Biochemist: The target is a Bacillales DNA methyltransferase, possibly just one domain of it, and the binder is a nanobody.

Target sequence: MDEELRESILGALEQVIDPELGIDIVNLGLVYDLDLDDSGKCTVTMTLTAMGCPLAGVIVDQVQTALRDLPEVKETEVNIVWNPPWSKDRLSRYAKIALGIS

Starting nanobody: ELQLVESGGGLVQAGGSLTVSCAASGRSFRYKAMGWSRQAPGKERELVAGISNGGSTEYADSVKGRFTISRDNAKNTLYLQMNSLKPEDTAMYYCAAAKRSAALLLLLSEYHYWGQGTQVTVSG

Predicted structure:
């Protein structure tokens, strides 16, 4: 996957807001890996801020919706993982400022 | 790879107006916060205007009310409309792009991609 396409996918995923924190899943550091195969199947490997989040299905649906606008992405698979567990160390500078964390 | 090319600079009389443009390559433009910086001889580069990927704008106090930043995502183009120009606005103007969203639109460290600049010269 070229850098321009990767940045477009990440940019699109910034539309997916974690409803608990009000910050997008990319700046929260929830996206662990992106893969796009030759058939146009995008696999988003990501986590959630807490295991058992009742809004996981909403976030998955929003990921799939966000990537439909990209012509290179024909199909999206979301793979929710719990290892490594998410921590505040994964926040981007943007997210730290938005949440008031230094 | 993102490339940024500025145009529209030139010589203008004090009190006049000028629009500079920045053409961006690639398909990620609409996801990026964008900014205009300037550098006068012997001075440090400073951000004068920024625009978020969602369209929110910020301006340096030195240009507020006189400069307007805007973007056209369909044309991959960033604009800076400069009105009521002063000799102290004379500088090389650079287009800049963040990787994606930016929290502080007027902070130089938010910007990772830079153009080569277009010269704006304001004569008294």
């Amino acid at each position: 996957m070229d850098e321009e396409l990767r940045e477009s996918i990440l940019g699109a995923l910034e539309q997916v807001i974690d409803p608990e924190l009000g910050i997008d899943i990319v700046n929260l550091g929830l996206v662990y890996d992106l893969d796009l195969d030759d058939s146009g199947k995008c696999t988003v490997t990501m986590t959630l801020t807490a295991m058992g989040c009742p809004l996981a299905g909403v976030i998955v649906d929003q990921v799939q919706t966000a990537l439909r606008d990209l012509p290179e992405v024909k199909e999206t698979e979301v793979n929710i993982v719990w290892n490594p567990p998410w921590s505040k160390d994964r926040l981007s500078r943007y997210a730290k400022i938005a949440l008031g964390i230094s | 790879e993102l490339q940024l090319v500025e145009s529209g600079g030139g010589l203008v009389q004090a009190g006049g107006s000028l629009t500079v443009s920045c053409a961006a390559s690639g398909r990620s433009f609409r996801y990026k916060a964008m900014g205009w910086s300037r550098q006068a001889p012997g001075k440090e580069r400073e951000l004068v205007a920024g625009i978020s990927n969602g369209g929110s704008t910020e301006y340096a106090d030195s240009v507020k009310g006189r400069f307007t930043i805007s973007r056209d995502n369909a044309k991959n183009t960033l604009y800076l409309q400069m009105n009521s120009l002063k000799p102290e606005d004379t500088a090389m103007y650079y287009c800049a792009a963040a990787k994606r969203s930016a929290a502080l639109l007027l902070l130089l460290s938010e910007y990772h991609y830079w153009g080569q600049g277009t010269q704006v010269t304001v004569s008294g």

Where is the site?

Structural biologist: On a mostly helical surface. The nanobody's CDR1 loop meets an acidic region around target E4, while CDR3 reaches target E7, E14, R93, Y94 and I97. All structures and outcomes here are computed, not measured. Numbering runs sequentially along each chain rather than following an antibody scheme.

Biochemist: Call the best nanobody at each stage the parent sequence. Is K32→N, in CDR1, likely to strengthen binding?

Structural biologist: No, it probably weakens it. K32 only grazes target E7, and the mutant cannot be placed reliably. Losing a positive charge near that glutamate may be the cost.

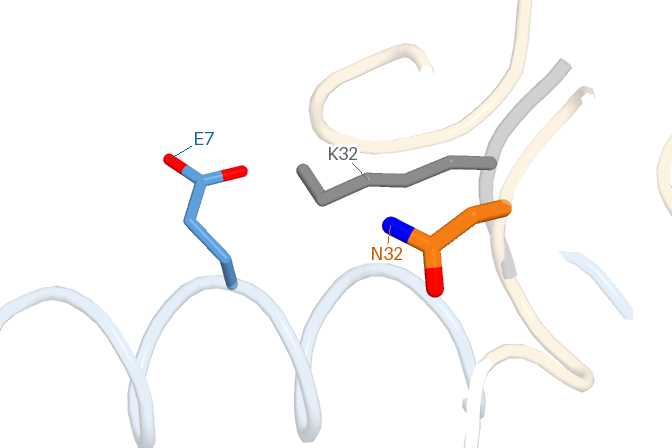
K32→N beside target E7, with the old side chain gray, the new one orange and target residues blue. These views use one predicted model apiece and draw its polar contacts as dashes; the discussion ignores those that don't recur across predictions.

Biochemist: Is the A102→L mutant, in CDR3, worse at binding than the parent sequence?

Structural biologist: Yes, it is predicted to be worse. A102 makes slight contact with target Y94. Leucine offers more hydrophobic surface, but its placement is uncertain, so the contacts leave this unexplained.

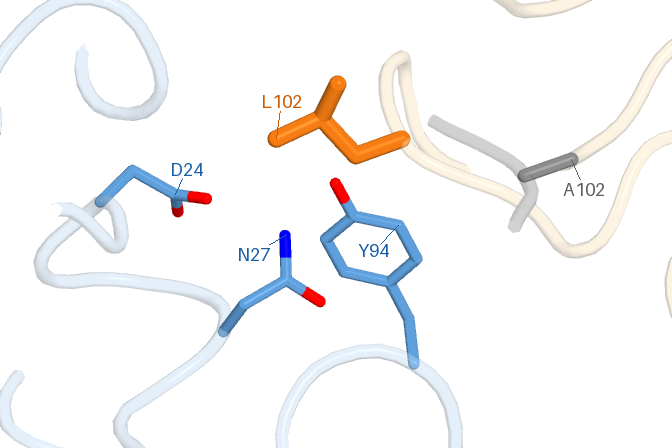
A102→L with target D24, N27 and Y94.

Biochemist: Which binds more tightly, the CDR3 mutant S101→Y or the parent sequence?

Structural biologist: The parent, by prediction. S101 hydrogen-bonds to target E14 and N27 and rests against Y94. The mutant has no dependable model, but a bulky ring may not fit where serine does.

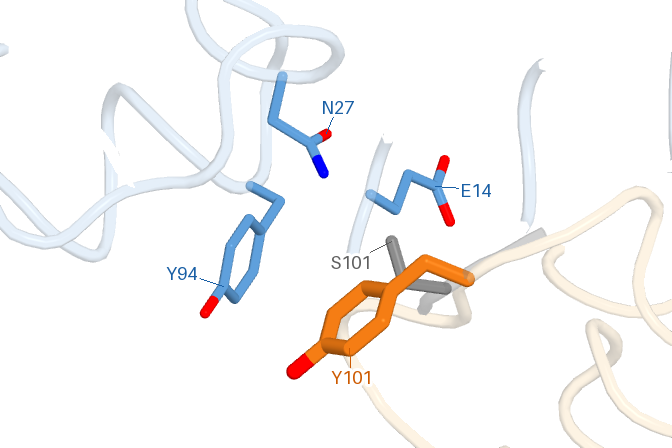
S101→Y with target E14, N27 and Y94.

Biochemist: Are G26→L and Y31→R, together in CDR1, likely to strengthen binding?

Structural biologist: No, they probably weaken it. G26 just brushes target E4, while Y31 lies across S8, G11 and A12, small helix residues that leave room for a flat ring. Arginine may cover them poorly, but the mutant's position is unresolved and neither mutation is isolated.

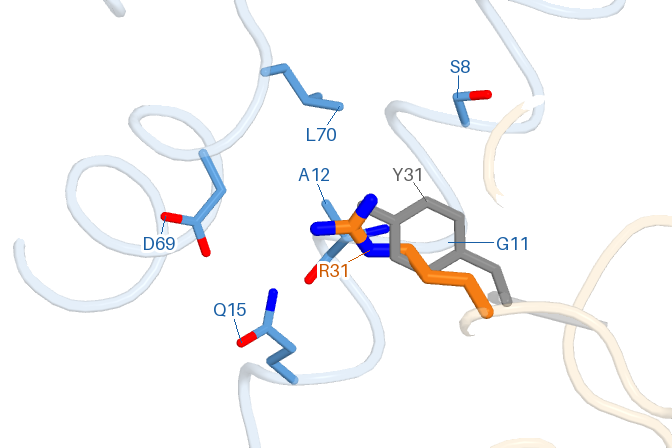
Y31→R with target S8, G11, A12 and their neighbours.

Biochemist: Is the R30→F mutant, also in CDR1, a worse binder than the parent sequence?

Structural biologist: Yes, it is expected to be worse. R30 has only marginal contact with target D69, and no trustworthy arrangement emerges with phenylalanine. Arginine's charge may help near this acidic surface.

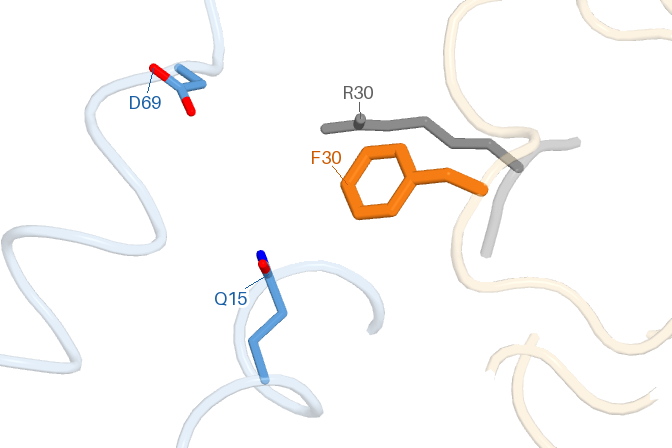
R30→F with target Q15 and D69.

Biochemist: Compare A102→R with the parent sequence: which binds more tightly?

Structural biologist: The mutant is predicted to, and it becomes the parent. R102 settles against target Y94, which alanine hardly reaches. Elsewhere, binder K32 gains a salt bridge to target E7, and binder R100 and L104 meet target V26 and R93, respectively. These gains seem to outweigh binder R27 losing its bridge to target D2, and binder S101 losing target N27 and Y94.

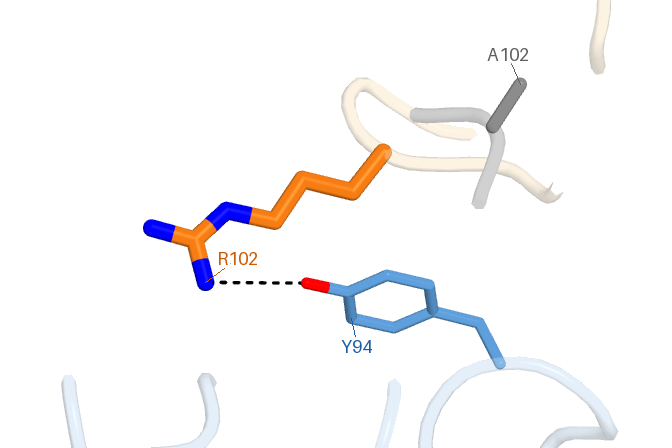
A102→R beside target Y94.

Biochemist: Are R27→W in CDR1 and S109→W in CDR3 likely to strengthen binding together?

Structural biologist: No, they probably weaken it greatly. R27 forms a salt bridge with target E72 and a backbone hydrogen bond with E4, while S109 hydrogen-bonds to target R93. Bulky rings may suit these polar spots badly, though the mutant has no reliable placement and either mutation could be responsible.

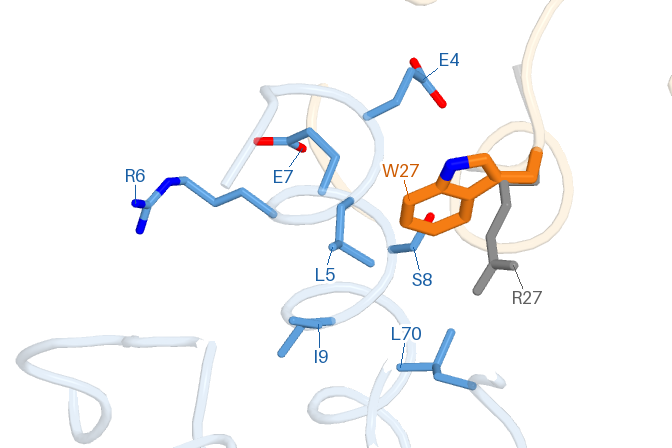
R27→W, laid onto the earlier design's pose, with target E4 through I9 and L70.

Biochemist: Is the mutant with K32→Y and R102→L worse at binding than the parent sequence?

Structural biologist: Yes, it is computed to be worse, and its geometry is uncertain. It gives up the lysine that pairs with target E7 and the arginine lying against target Y94. Both losses plausibly matter, but their shares are unknown.

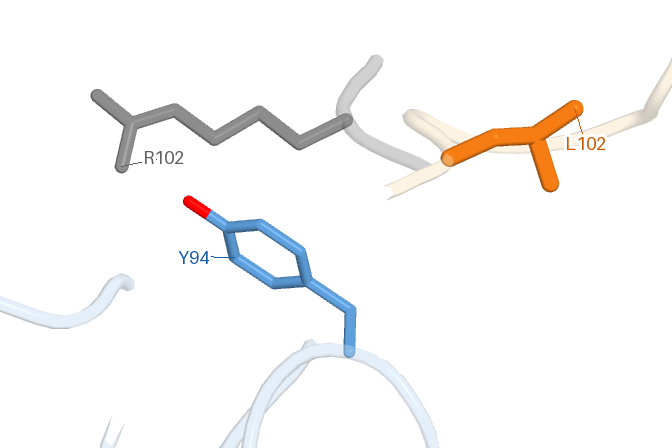
R102→L beside target Y94.

Biochemist: Which binds more tightly, R102→N or the parent sequence?

Structural biologist: The parent, as modelled. Asparagine still contacts target Y94, but binder R100 loses target V26. Simply touching Y94 appears insufficient, and arginine's length or charge may add something.

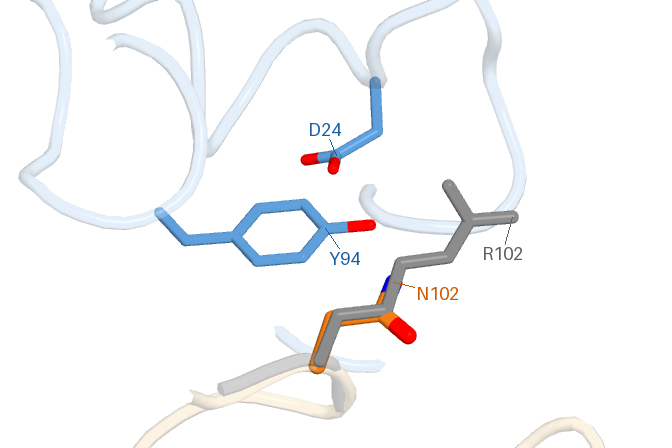
R102→N with target D24 and Y94.

Biochemist: Is S109→D likely to strengthen binding?

Structural biologist: Yes, likely. Serine's hydrogen bond to target R93 becomes a salt bridge, with no other contacts changing. Aspartate stays compact while complementing arginine's charge, which probably explains the gain. The parent sequence now carries R102 and D109.

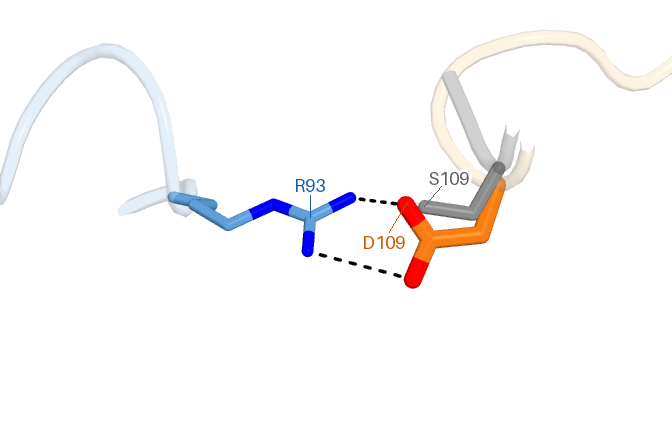
S109→D beside target R93.

Biochemist: Is the CDR3 mutant A103→F worse at binding than that parent?

Structural biologist: Yes, far worse in the predictions. A103 only skims target Y94, and the mutant cannot be positioned with confidence. Light contact need not mean spare room, and the ring may crowd the target helix.

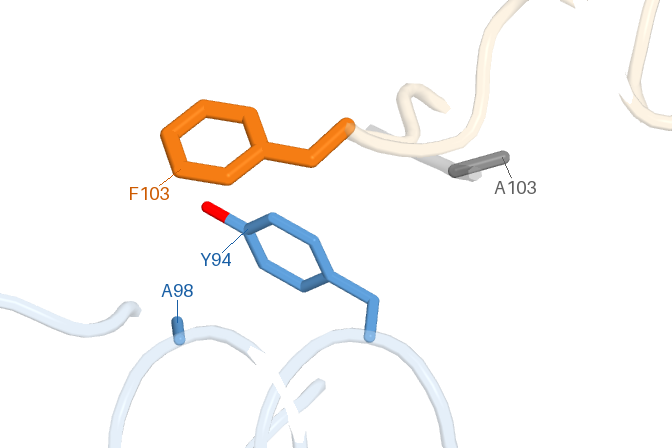
A103→F with target Y94 and A98.

Biochemist: Compare S101→G plus R102→Y with the parent sequence: which binds more tightly?

Structural biologist: The mutant is expected to, and both mutations carry forward. Glycine keeps the backbone hydrogen bond to target E14 but lacks serine's side-chain bond. R102, which in this parent also bridges to target D24, gives way to a ring touching target E14 and Y94.

Binder E1 replaces L2 in backbone bonding to target E4, binder S28 shifts its packing from target E7 to E4, binder Y31 reaches target L70, and binder R100 loses its bridge to E7. Glycine's flexibility may help seat the ring, but neither mutation can be credited alone.

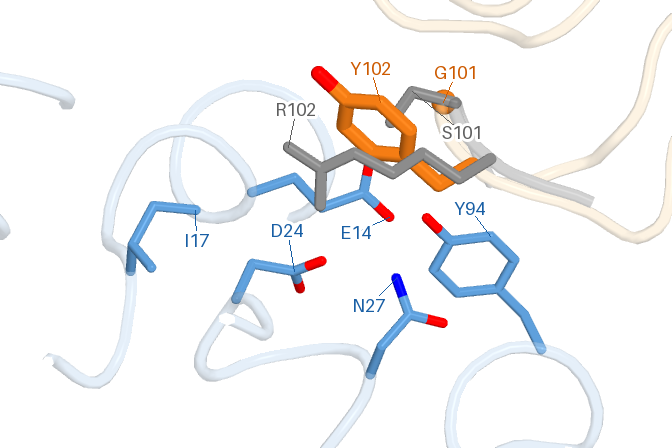
S101→G and R102→Y with target E14, D24, Y94 and their neighbours.

Biochemist: Is S28→K, in CDR1, likely to strengthen binding?

Structural biologist: No, it probably weakens it sharply. S28 hydrogen-bonds to target E4 through both backbone and side chain. Lysine still touches E4 but loses those bonds, despite its complementary charge. Binder R27 also loses its backbone bond to E4, and binder K99 and Y113 stop resting against target E7, suggesting wider disruption.

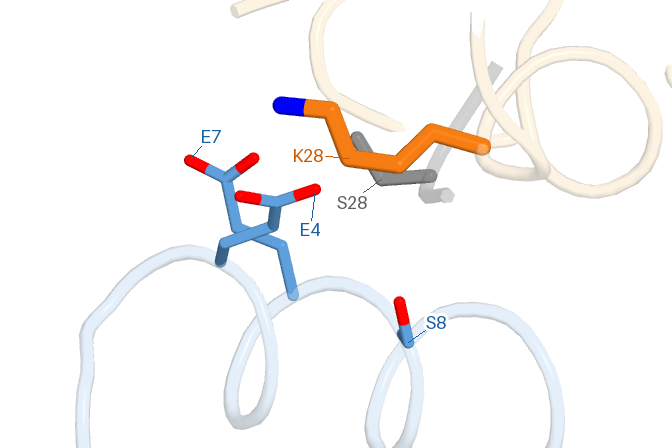
S28→K with target E4, E7 and S8.

Biochemist: Is the CDR3 mutant with Y102→R and L104→G worse at binding than the parent sequence?

Structural biologist: Yes, it is predicted to be worse. Arginine keeps target Y94 and trades packing against E14 for a backbone bond to it and a salt bridge to D24. Glycine abandons leucine's contacts with target R93, Y94 and I97. Binder L107 picks up R93, while binder R100 loses its packing against E14. Lost hydrophobic cover is a plausible cause, though the mutations are not separated.

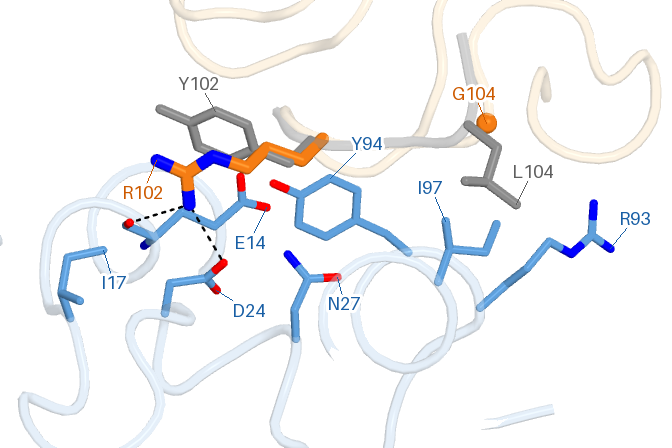
Y102→R and L104→G with target residues including E14, D24, R93, Y94 and I97.

Biochemist: Which binds more tightly, S28→H or the parent sequence?

Structural biologist: The parent, by a large predicted margin. Histidine leaves target E4 to lean on S8 and hydrogen-bond there. Binder Y31 loses S8, and binder K32 and Y113 lose their polar links to target E7. Binder R100 regains target E7 and V26, apparently too little compensation.

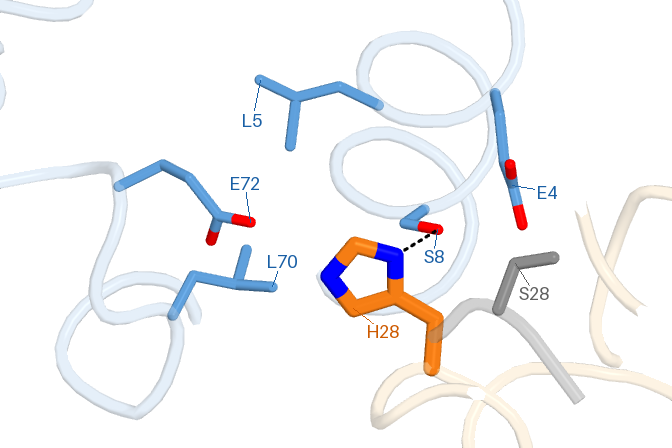
S28→H with target E4, S8 and their neighbours.

Biochemist: Are G26→Y in CDR1 and Y113→P in CDR3 likely to strengthen binding together?

Structural biologist: No, they probably weaken it severely. Position 26 only grazes target E4 either way, whereas proline loses Y113's hydrogen bond and packing with target E7. Binder Y102 gains a backbone bond to target E14, but binder E1, S28 and Y31 lose contacts around target E4 and L70. Proline is a natural suspect, although Y26 could also disturb CDR1.

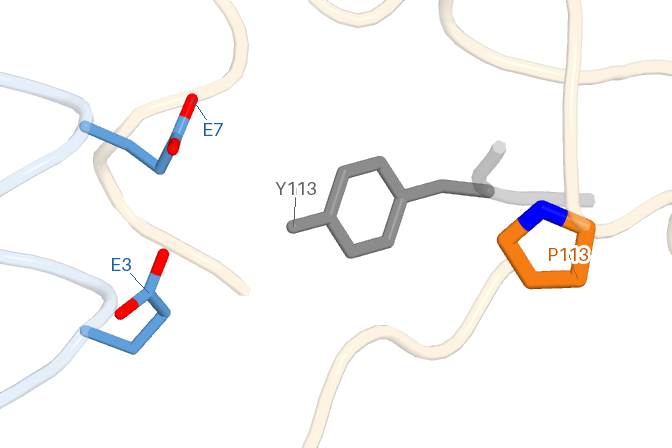
Y113→P with target E3 and E7.

Biochemist: Is the Y102→D mutant worse at binding than the parent sequence?

Structural biologist: Yes, it is modelled as worse. Aspartate keeps target Y94 and gains a backbone bond to E14, and binder R100 reaches target V26. However, the ring lying against E14 is replaced by a negative charge close to target E14 and D24, so repulsion likely contributes.

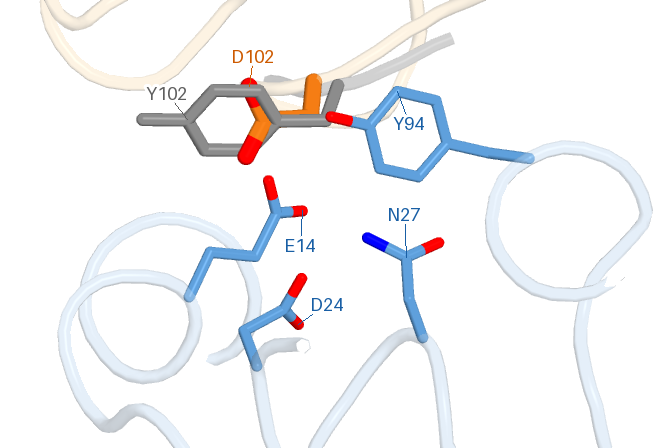
Y102→D with target E14, D24, N27 and Y94.

Biochemist: Compare S28→E with the parent sequence: which binds more tightly?

Structural biologist: The parent is predicted to, by far. Glutamate still touches target E4, but swaps serine's hydrogen bonds for an encounter between like charges. Binder E1, Y31 and K99 lose target E4, L70 and E7, respectively. Since lysine and histidine also fare badly, size and lost hydrogen bonds probably matter more than charge alone.

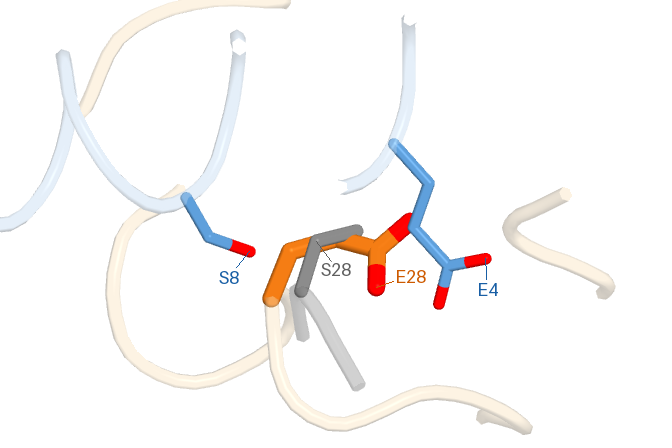
S28→E with target E4 and S8.

Biochemist: Which sequence comes out best overall?

Structural biologist: The one carrying S101→G, A102→Y and S109→D relative to the start. Its predicted binding is far better than the starting nanobody's, with moderate confidence in the modelled interface.

Best sequence: ELQLVESGGGLVQAGGSLTVSCAASGRSFRYKAMGWSRQAPGKERELVAGISNGGSTEYADSVKGRFTISRDNAKNTLYLQMNSLKPEDTAMYYCAAAKRGYALLLLLDEYHYWGQGTQVTVSG

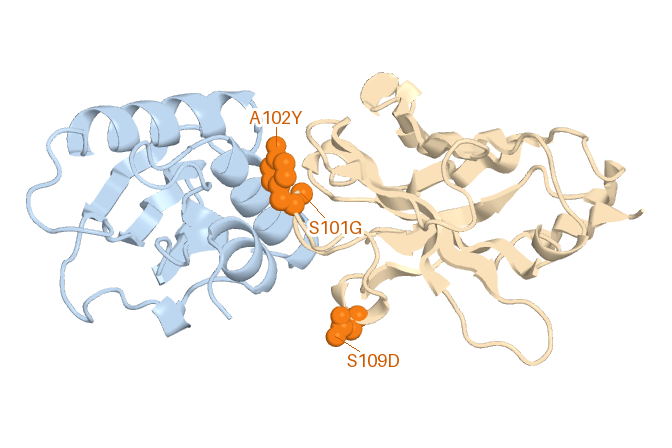
The whole final complex, with the target pale blue, the binder pale orange and side chains that differ from the start as orange spheres.

Biochemist: So what does this target want from a binder?

Structural biologist: In CDR1, the predictions favor a small hydrogen-bonding serine at 28 against target E4, and a flat ring at 31 over target S8, G11 and A12. They also favor basic residues near the acids: binder R27 by target D2 and E72, R30 by target D69, and K32 by target E7.

In CDR3, they favor glycine at 101 paired with tyrosine at 102 against target E14 and Y94, a small residue at 103, and aspartate at 109, which joins binder E110 in pairing with target R93. The best model also keeps binder R100 against target L10 and E14, hydrophobic L104 over target Y94 and I97, and binder K99 and Y113 at target E7. Support for positions 27, 31, 104 and 113 comes from contacts and paired mutations, so it is less direct.

The predictions argue against larger residues at 28, bulky rings at 101 or 103, leucine, asparagine or aspartate at 102, and stripping positive charge from CDR1.